Interviewer: What is the target, and where does the binder sit?

Designer: It is a DUF6396 domain-containing protein, possibly just one domain. The binder, a nanobody, is modelled against a stretch of helices and neighbouring loops. All structures and outcomes here come from comparing predicted interfaces, and none is measured.

Interviewer: Both chains are numbered sequentially, without antibody numbering. The target is: MATGYYLTAIYLERGVAGLQQDPELALRYYRKAADEGNPQAQAYVGGKLAPVDRAPDIARQMRRCAAEQGEGKAAVMLGVNLQGGGHYRRAIEAFQMGIAAGDESSASFLEHGFSGPEFTDELYYLAQQKDPERARRYEQIGDVLGRYSYASPTVLEINDIVPLPPAPLPEWDGKLKWLEEWEAQYPAASA

The starting nanobody is: QVQLVESGGGLVQAGGSLRLSCAASGSISSFNVLGWYRQAPGKQRELVAVIALRTLLIYADSVEGRSTISSDNAKNTVYLQLSSLKPEDTAVYYCNARNDRWRSGRPYSDYWGQGTQVTVSS

Structure prediction before any mutation:
């Protein structure tokens, strides 16, 4: 049901598979798929409802639902939206979900957010004290997510490595579970 | 060493549309953040629209739904399309290009244009 609505929405949006292009009807089918739990449809609907004169609260709910199902793009867009609205704690939580899902951009936002940006930095300010070790860990994680983006990496242990404030940073051996499993499969490629 | 030059500003009636252009003296494909900011008299500069990390489109809530940021790598130009203009959109609009040190290996850089005035009359 949700997959069928999602495919129909794509066909209507693009005007293919024997359907005339109909963006308004496509959005209705995207909403149907999103309501039934399709994470890609939830991310899409979140983007379309985000404007302040539409349904921004519903958009945030849709993006959160998609992010909780591993849709990293929805997570980073939720984080950006929350940051722009001054909801910095929730923005950080959204970016953290993005990292868990393997989203490189989310790691970049947290790296810069803990690097001590001025409150006038409209892109990176997250109301956090400068914390060079948190920033450095996010930079290292982001390097891996970017380098291996073709292989769909994840960092499901992110809260064990970089728990969000006020939790203190634990010691970390610098290893990522996904990367170790990847290198164990391809030991010559890791030289 | 990269220069950014904005154009396309001017006087526009409320409800109208405007397209701002930002011509770069070097390749824009090497920057990981391209954006437009604005500053109204007596107010802090605010983000309008940004292409972050090469692909992520970010819009301020006040312009989302009526603005589009895009780039043309062949022309080394960044565009901002604004429609349904309101008097509150009156400001100096600035183009920004940044190359953060994030994973690129390239030097840190943060370039700003001189700005172009947009005035929206009621």
């Amino acid at each position: 049901m949700a997959t069928g609505y999602y495919l129909t929405a794509i066909y209507l949006e693009r005007g293919v598979a024997g359907l005339q292009q109909d963006p308004e009807l496509a959005l209705r089918y995207y909403r149907k798929a999103a309501d039934e739990g399709n994470p890609q449809a939830q991310a899409y609907v979140g983007g379309k409802l985000a404007p302040v004169d539409r349904a921004p609260d519903i958009a945030r709910q849709m993006r959160r639902c998609a992010a909780e199902q591993g849709e990293g793009k929805a997570a980073v867009m939720l984080g950006v939206n929350l940051q722009g609205g001054g909801h910095y704690r929730r923005a950080i939580e959204a970016f953290q979900m993005g990292i868990a899902a393997g989203d490189e951009s989310s790691a970049s936002f947290l790296e810069h957010g803990f690097s001590g940006p001025e409150f006038t930095d409209e892109l990176y300010y997250l109301a956090q004290q400068k914390d060079p070790e948190r920033a450095r860990r996010y930079e290292q994680i982001g390097d891996v997510l970017g380098r291996y983006s073709y292989a769909s990496p994840t960092v499901l242990e992110i809260n064990d490595i970089v728990p969000l404030p006020p939790a203190p940073l634990p010691e970390w051996d610098g290893k990522l579970k996904w990367l170790e499993e990847w290198e164990a499969q391809y030991p010559a490629a890791s030289a | 060493q990269v220069q950014l030059v904005e154009s396309g500003g001017g006087l526009v009636q409320a409800g109208g549309s405007l397209r701002l252009s930002c011509a770069a003296s070097g390749s824009i494909s090497s920057f990981n953040v391209l954006g437009w900011y604005r500053q109204a008299p007596g107010k802090q500069r605010e983000l309008v629209a940004v292409i972050a990390l090469r692909t992520l489109l970010i819009y301020a809530d006040s312009v989302e739904g009526r603005s589009t940021i895009s780039s043309d790598n062949a022309k080394n130009t960044v565009y901002l399309q604004l429609s349904s203009l309101k008097p509150e959109d009156t400001a100096v609009y600035y183009c920004n290009a940044r190359n953060d040190r994030w994973r690129s290996g390239r030097p840190y850089s943060d370039y700003w244009g001189q700005g172009t005035q947009v005035t929206v009359s009621s």

How do they meet?

Designer: The binder's CDR2 rests on target helix residues including S105 and F109. Its CDR3 reaches target H112 and Y124 and forms salt bridges with D121 and D143, while its framework touches P51, V52 and E122.

Interviewer: What does the binder mutant L53→V/D100→P do?

Designer: It comes out ahead in the prediction and becomes the current lead. In CDR2, valine keeps target S105 but loses S108. In CDR3, proline still rests on target H112 and Y124, without aspartate's hydrogen bond to Y124. Binder R101 gains target E111 and H112. Proline may steady the loop, but neither substitution is isolated.

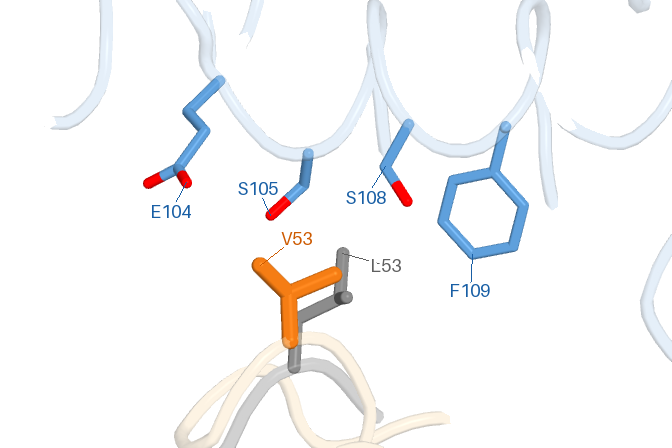
L53→V near target S105, S108 and F109, with the old side chain gray, the new orange and target residues blue. These views use one predicted model apiece and draw its polar contacts as dashes; the text follows the consensus of the predictions, so the two can differ.

Interviewer: And R103→A, in CDR3?

Designer: That falls far behind, with no reliable placement on the target. The arginine forms a salt bridge with target D143, which this version of the loop may depend on.

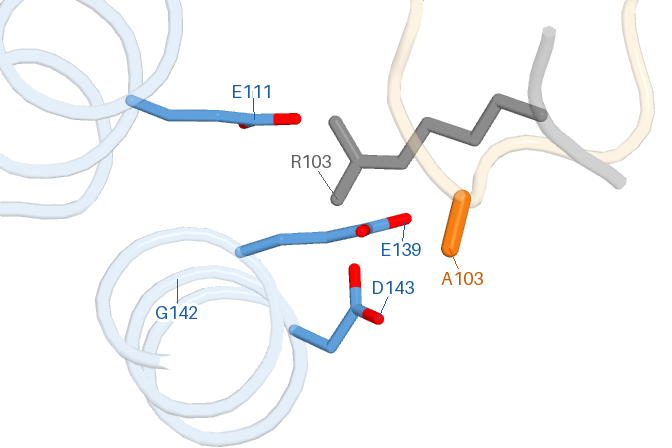
R103→A overlaid on the lead's pose, near target E139 and D143.

Interviewer: How about V53→L/D110→N?

Designer: The prediction puts it far behind and finds no convincing arrangement. Binder V53 touches target S105, whereas D110 in CDR3 has no stable partner. This pair alone cannot show which substitution is responsible.

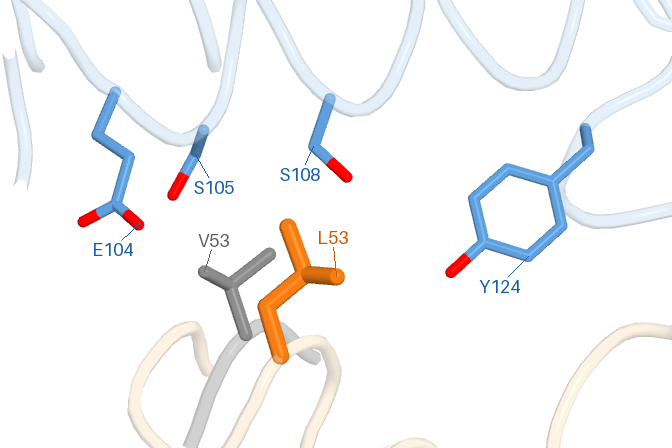
V53→L beside target S105, S108 and Y124.

Interviewer: What about L56→I, in CDR2?

Designer: It comes out far behind, its docking uncertain. The leucine lies against target V76 and F109. Isoleucine is just as hydrophobic but branches nearer the backbone, which may fit poorly in this lead.

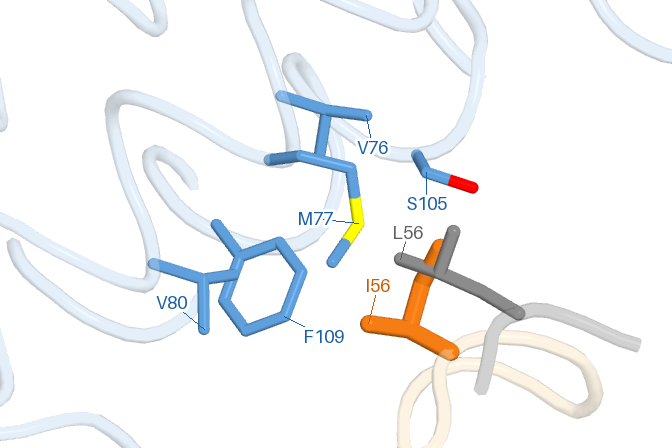
L56→I near target V76, M77 and F109.

Interviewer: What happens with V50→Y/R98→L?

Designer: This mutant trails by a wide margin, with no trustworthy complex. V50 in CDR2 only grazes target L123, while R98 in CDR3 pairs with target D121 and leans on Y124. Leucine cannot make that salt bridge, and tyrosine adds bulk, so either could hurt.

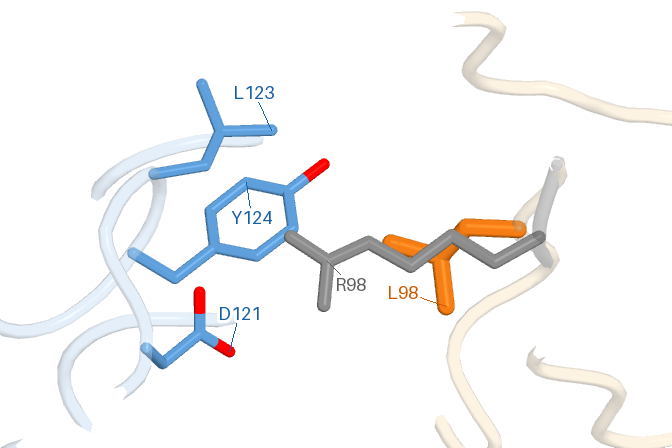
R98→L superimposed on the lead's pose, by target D121, L123 and Y124.

Interviewer: And V53→L/R101→G?

Designer: It lands far behind and cannot be placed with confidence. Binder R101 lies against target H112 and bridges to E111 and E139. Glycine offers no side chain for those acids, though the leucine could also be responsible.

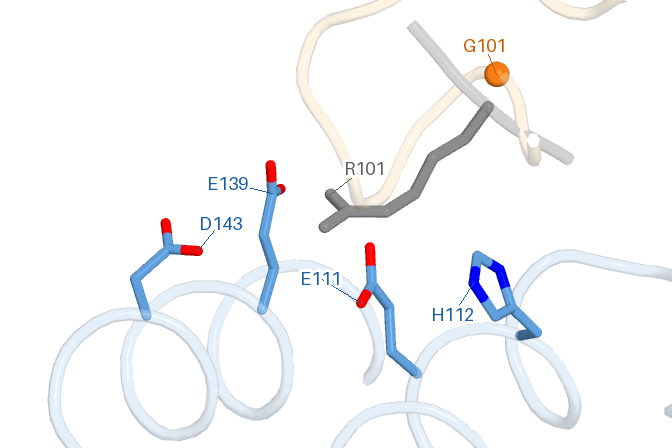
R101→G overlaid on the lead's pose, near target E111, H112 and E139.

Interviewer: What does V53→L do alone?

Designer: It comes out far behind, again without a dependable pose, so it could account for both failed pairs containing it. Valine's contact with target S105 doesn't explain why. The starting design accommodates leucine alongside binder D100, which suggests that the surrounding residues matter.

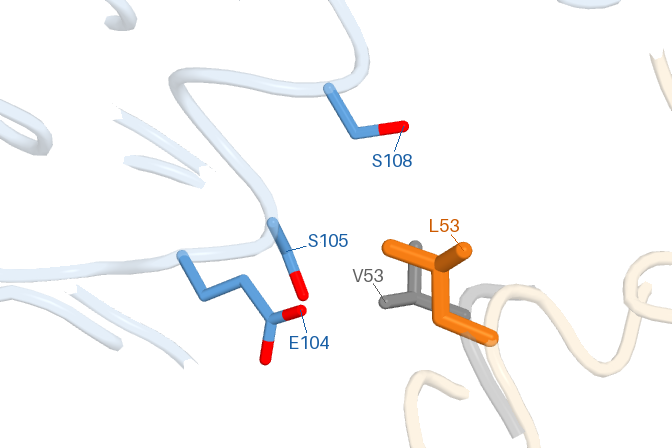
V53→L superimposed on the lead's pose, by target E104, S105 and S108.

Interviewer: How does W102→S fare?

Designer: It moves ahead and becomes the current lead. By now this CDR3 tryptophan has no consistent contact, whereas serine hydrogen-bonds to target E139. Binder S104 also bonds to E139, through backbone and side chain. Binder R101 trades its E111 salt bridge and H112 packing for a backbone hydrogen bond to H112. Removing the bulky ring probably lets the loop resettle.

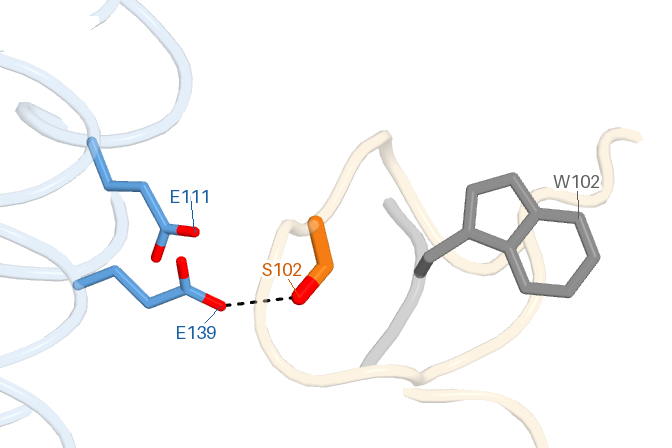
W102→S near target E111 and E139.

Interviewer: What about V33→F, in CDR1?

Designer: The prediction leaves it far behind, with no clear docking. Valine nestles against target L123, where an aromatic ring may be too large.

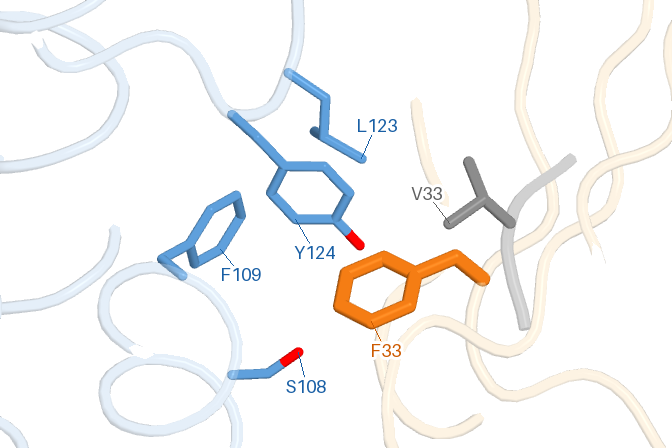
V33→F among target F109, L123 and Y124.

Interviewer: And R98→I/S102→T?

Designer: That also comes out far behind, lacking a credible pose. Isoleucine cannot replace the salt bridge to target D121. Threonine keeps a hydroxyl, but its methyl might disturb the bond to target E139. Their effects cannot be separated.

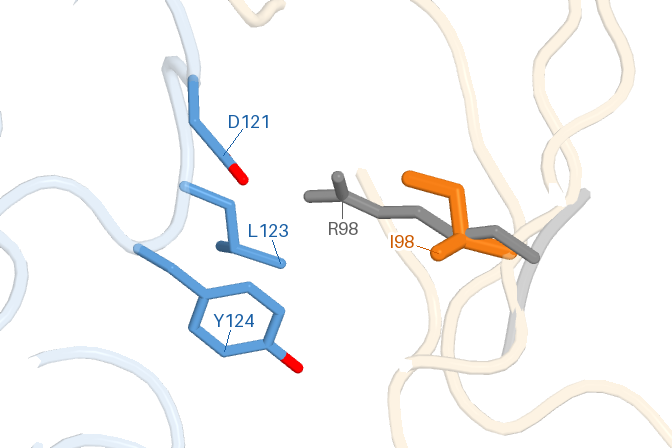
R98→I overlaid on the lead's pose, beside target D121 and Y124.

Interviewer: What comes of R98→K/S104→G?

Designer: It comes out behind. Lysine keeps the charge yet holds neither target D121 nor Y124, and glycine loses both bonds to E139. Binder S102 also releases E139, while R101 returns to its E111 salt bridge. Charge alone may not suffice at binder position 98, though the glycine clouds that inference.

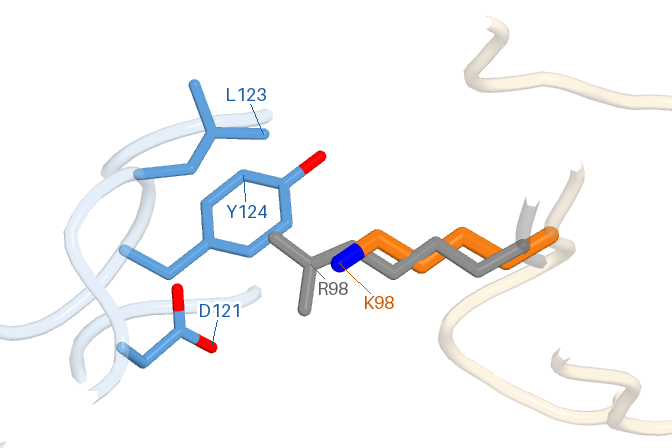
R98→K near target D121, L123 and Y124.

Interviewer: What does R103→A do in the current lead?

Designer: Now it comes out ahead and is carried forward. Here the arginine touches target P132 and R136 and makes a backbone bond to E139, with no D143 salt bridge to lose. Alanine tucks against target A135, R136 and E139 and bonds through its backbone to E111, although binder S102 lets go of E139. Since W102→S, the loop apparently favors a small residue here, which also avoids placing positive charge beside target R136.

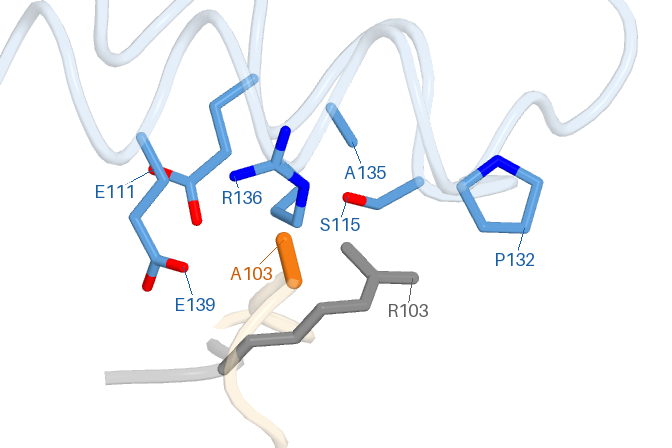
R103→A among target E111, A135, R136 and E139.

Interviewer: How about V33→D/V53→L?

Designer: The pair pulls ahead in the prediction, giving a new lead. Aspartate keeps valine's contacts with target L123 and Y124 and adds a hydrogen bond to Y124. Leucine extends from target S105 to S108, F109 and Y124. Binder R101 gains target S115 and a salt bridge to E118, while binder I58, R98 and R106 each lose a contact. Leucine's changed fortunes could reflect the aspartate or the altered CDR3.

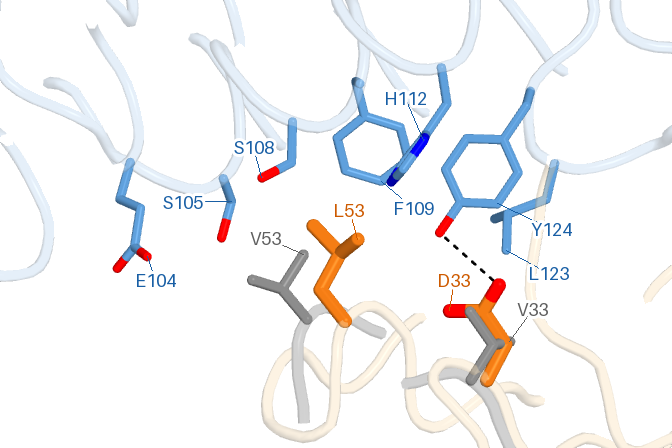
V33→D and V53→L near target S105, F109, L123 and Y124.

Interviewer: And L56→M?

Designer: It comes out about level, so leucine stays. Flexible, hydrophobic methionine keeps target F109 and also reaches V76, with no evident predicted benefit.

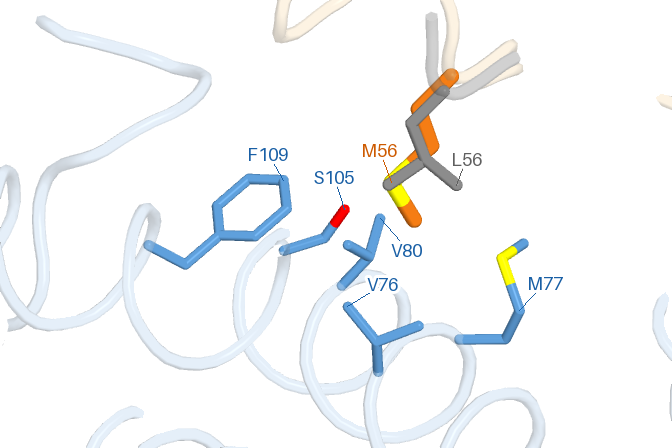
L56→M beside target V76 and F109.

Interviewer: What about L53→H?

Designer: The prediction is roughly a tie, and the lead is unchanged. Histidine still lies against target S105, S108 and F109, and hydrogen-bonds to S105 and Y124. Binder R101 loses target S115 and E118, so gains and losses may cancel.

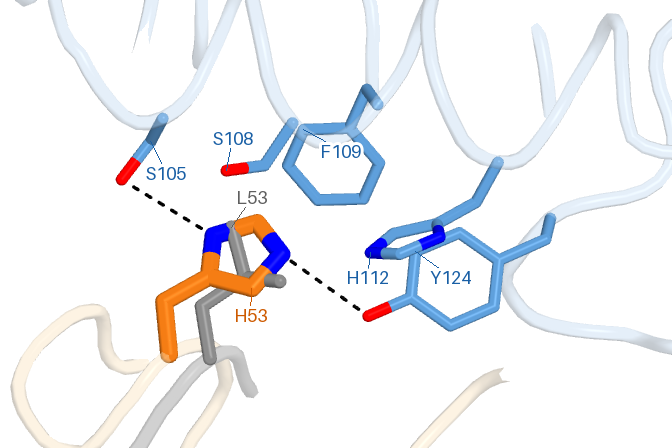
L53→H among target S105, S108, F109 and Y124.

Interviewer: How does L56→I fare in this lead?

Designer: It comes out ahead and is kept. Isoleucine holds target F109 and adds S105. Binder L47, V50 and R98 pick up target E122, L123 and Y124 respectively, while binder Y37 and R45 release E122 and D61 loses its bond to N81. The nanobody seems to shift, and the intervening substitutions may be why isoleucine now fits.

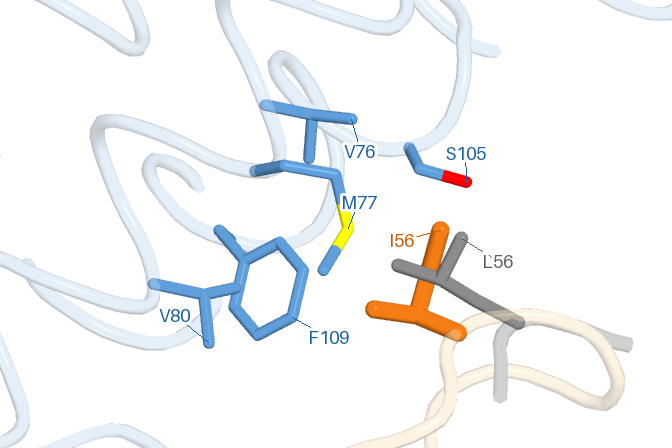
L56→I near target V76, S105 and F109.

Interviewer: Which design is best overall?

Designer: That last mutant, which comes out far ahead of the start with a confidently predicted interface. It carries V33→D/L56→I/D100→P/W102→S/R103→A, with leucine restored at position 53.

Its sequence is: QVQLVESGGGLVQAGGSLRLSCAASGSISSFNDLGWYRQAPGKQRELVAVIALRTILIYADSVEGRSTISSDNAKNTVYLQLSSLKPEDTAVYYCNARNPRSASGRPYSDYWGQGTQVTVSS

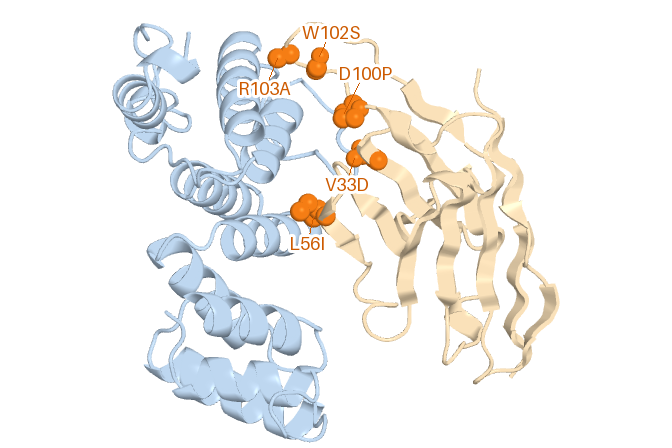
The final complex, target pale blue and binder pale orange, with side chains that differ from the start as orange spheres.

Interviewer: So what does this target want from a binder?

Designer: The predictions favor surrounding target Y124 with a hydrogen-bonding aspartate at binder position 33, proline at 100, and arginine at 98, which also pairs with target D121. Target S105 and F109 suit medium hydrophobic side chains at binder positions 53 and 56, with histidine tolerated at 53. Binder I58 covers target V80, and L47 and V50 cover L123.

Near target E111 and E139, they favor small residues at binder positions 102 to 104, with A103 and S104 supplying hydrogen bonds and R101 bonding through its backbone to target H112.

They argue against phenylalanine at binder position 33 and, less firmly, against replacing R98, which is only ever changed alongside another residue. Avoid judging a substitution apart from its background: V53→L, L56→I and R103→A each come out far behind in an earlier lead, yet all appear in the best predicted design.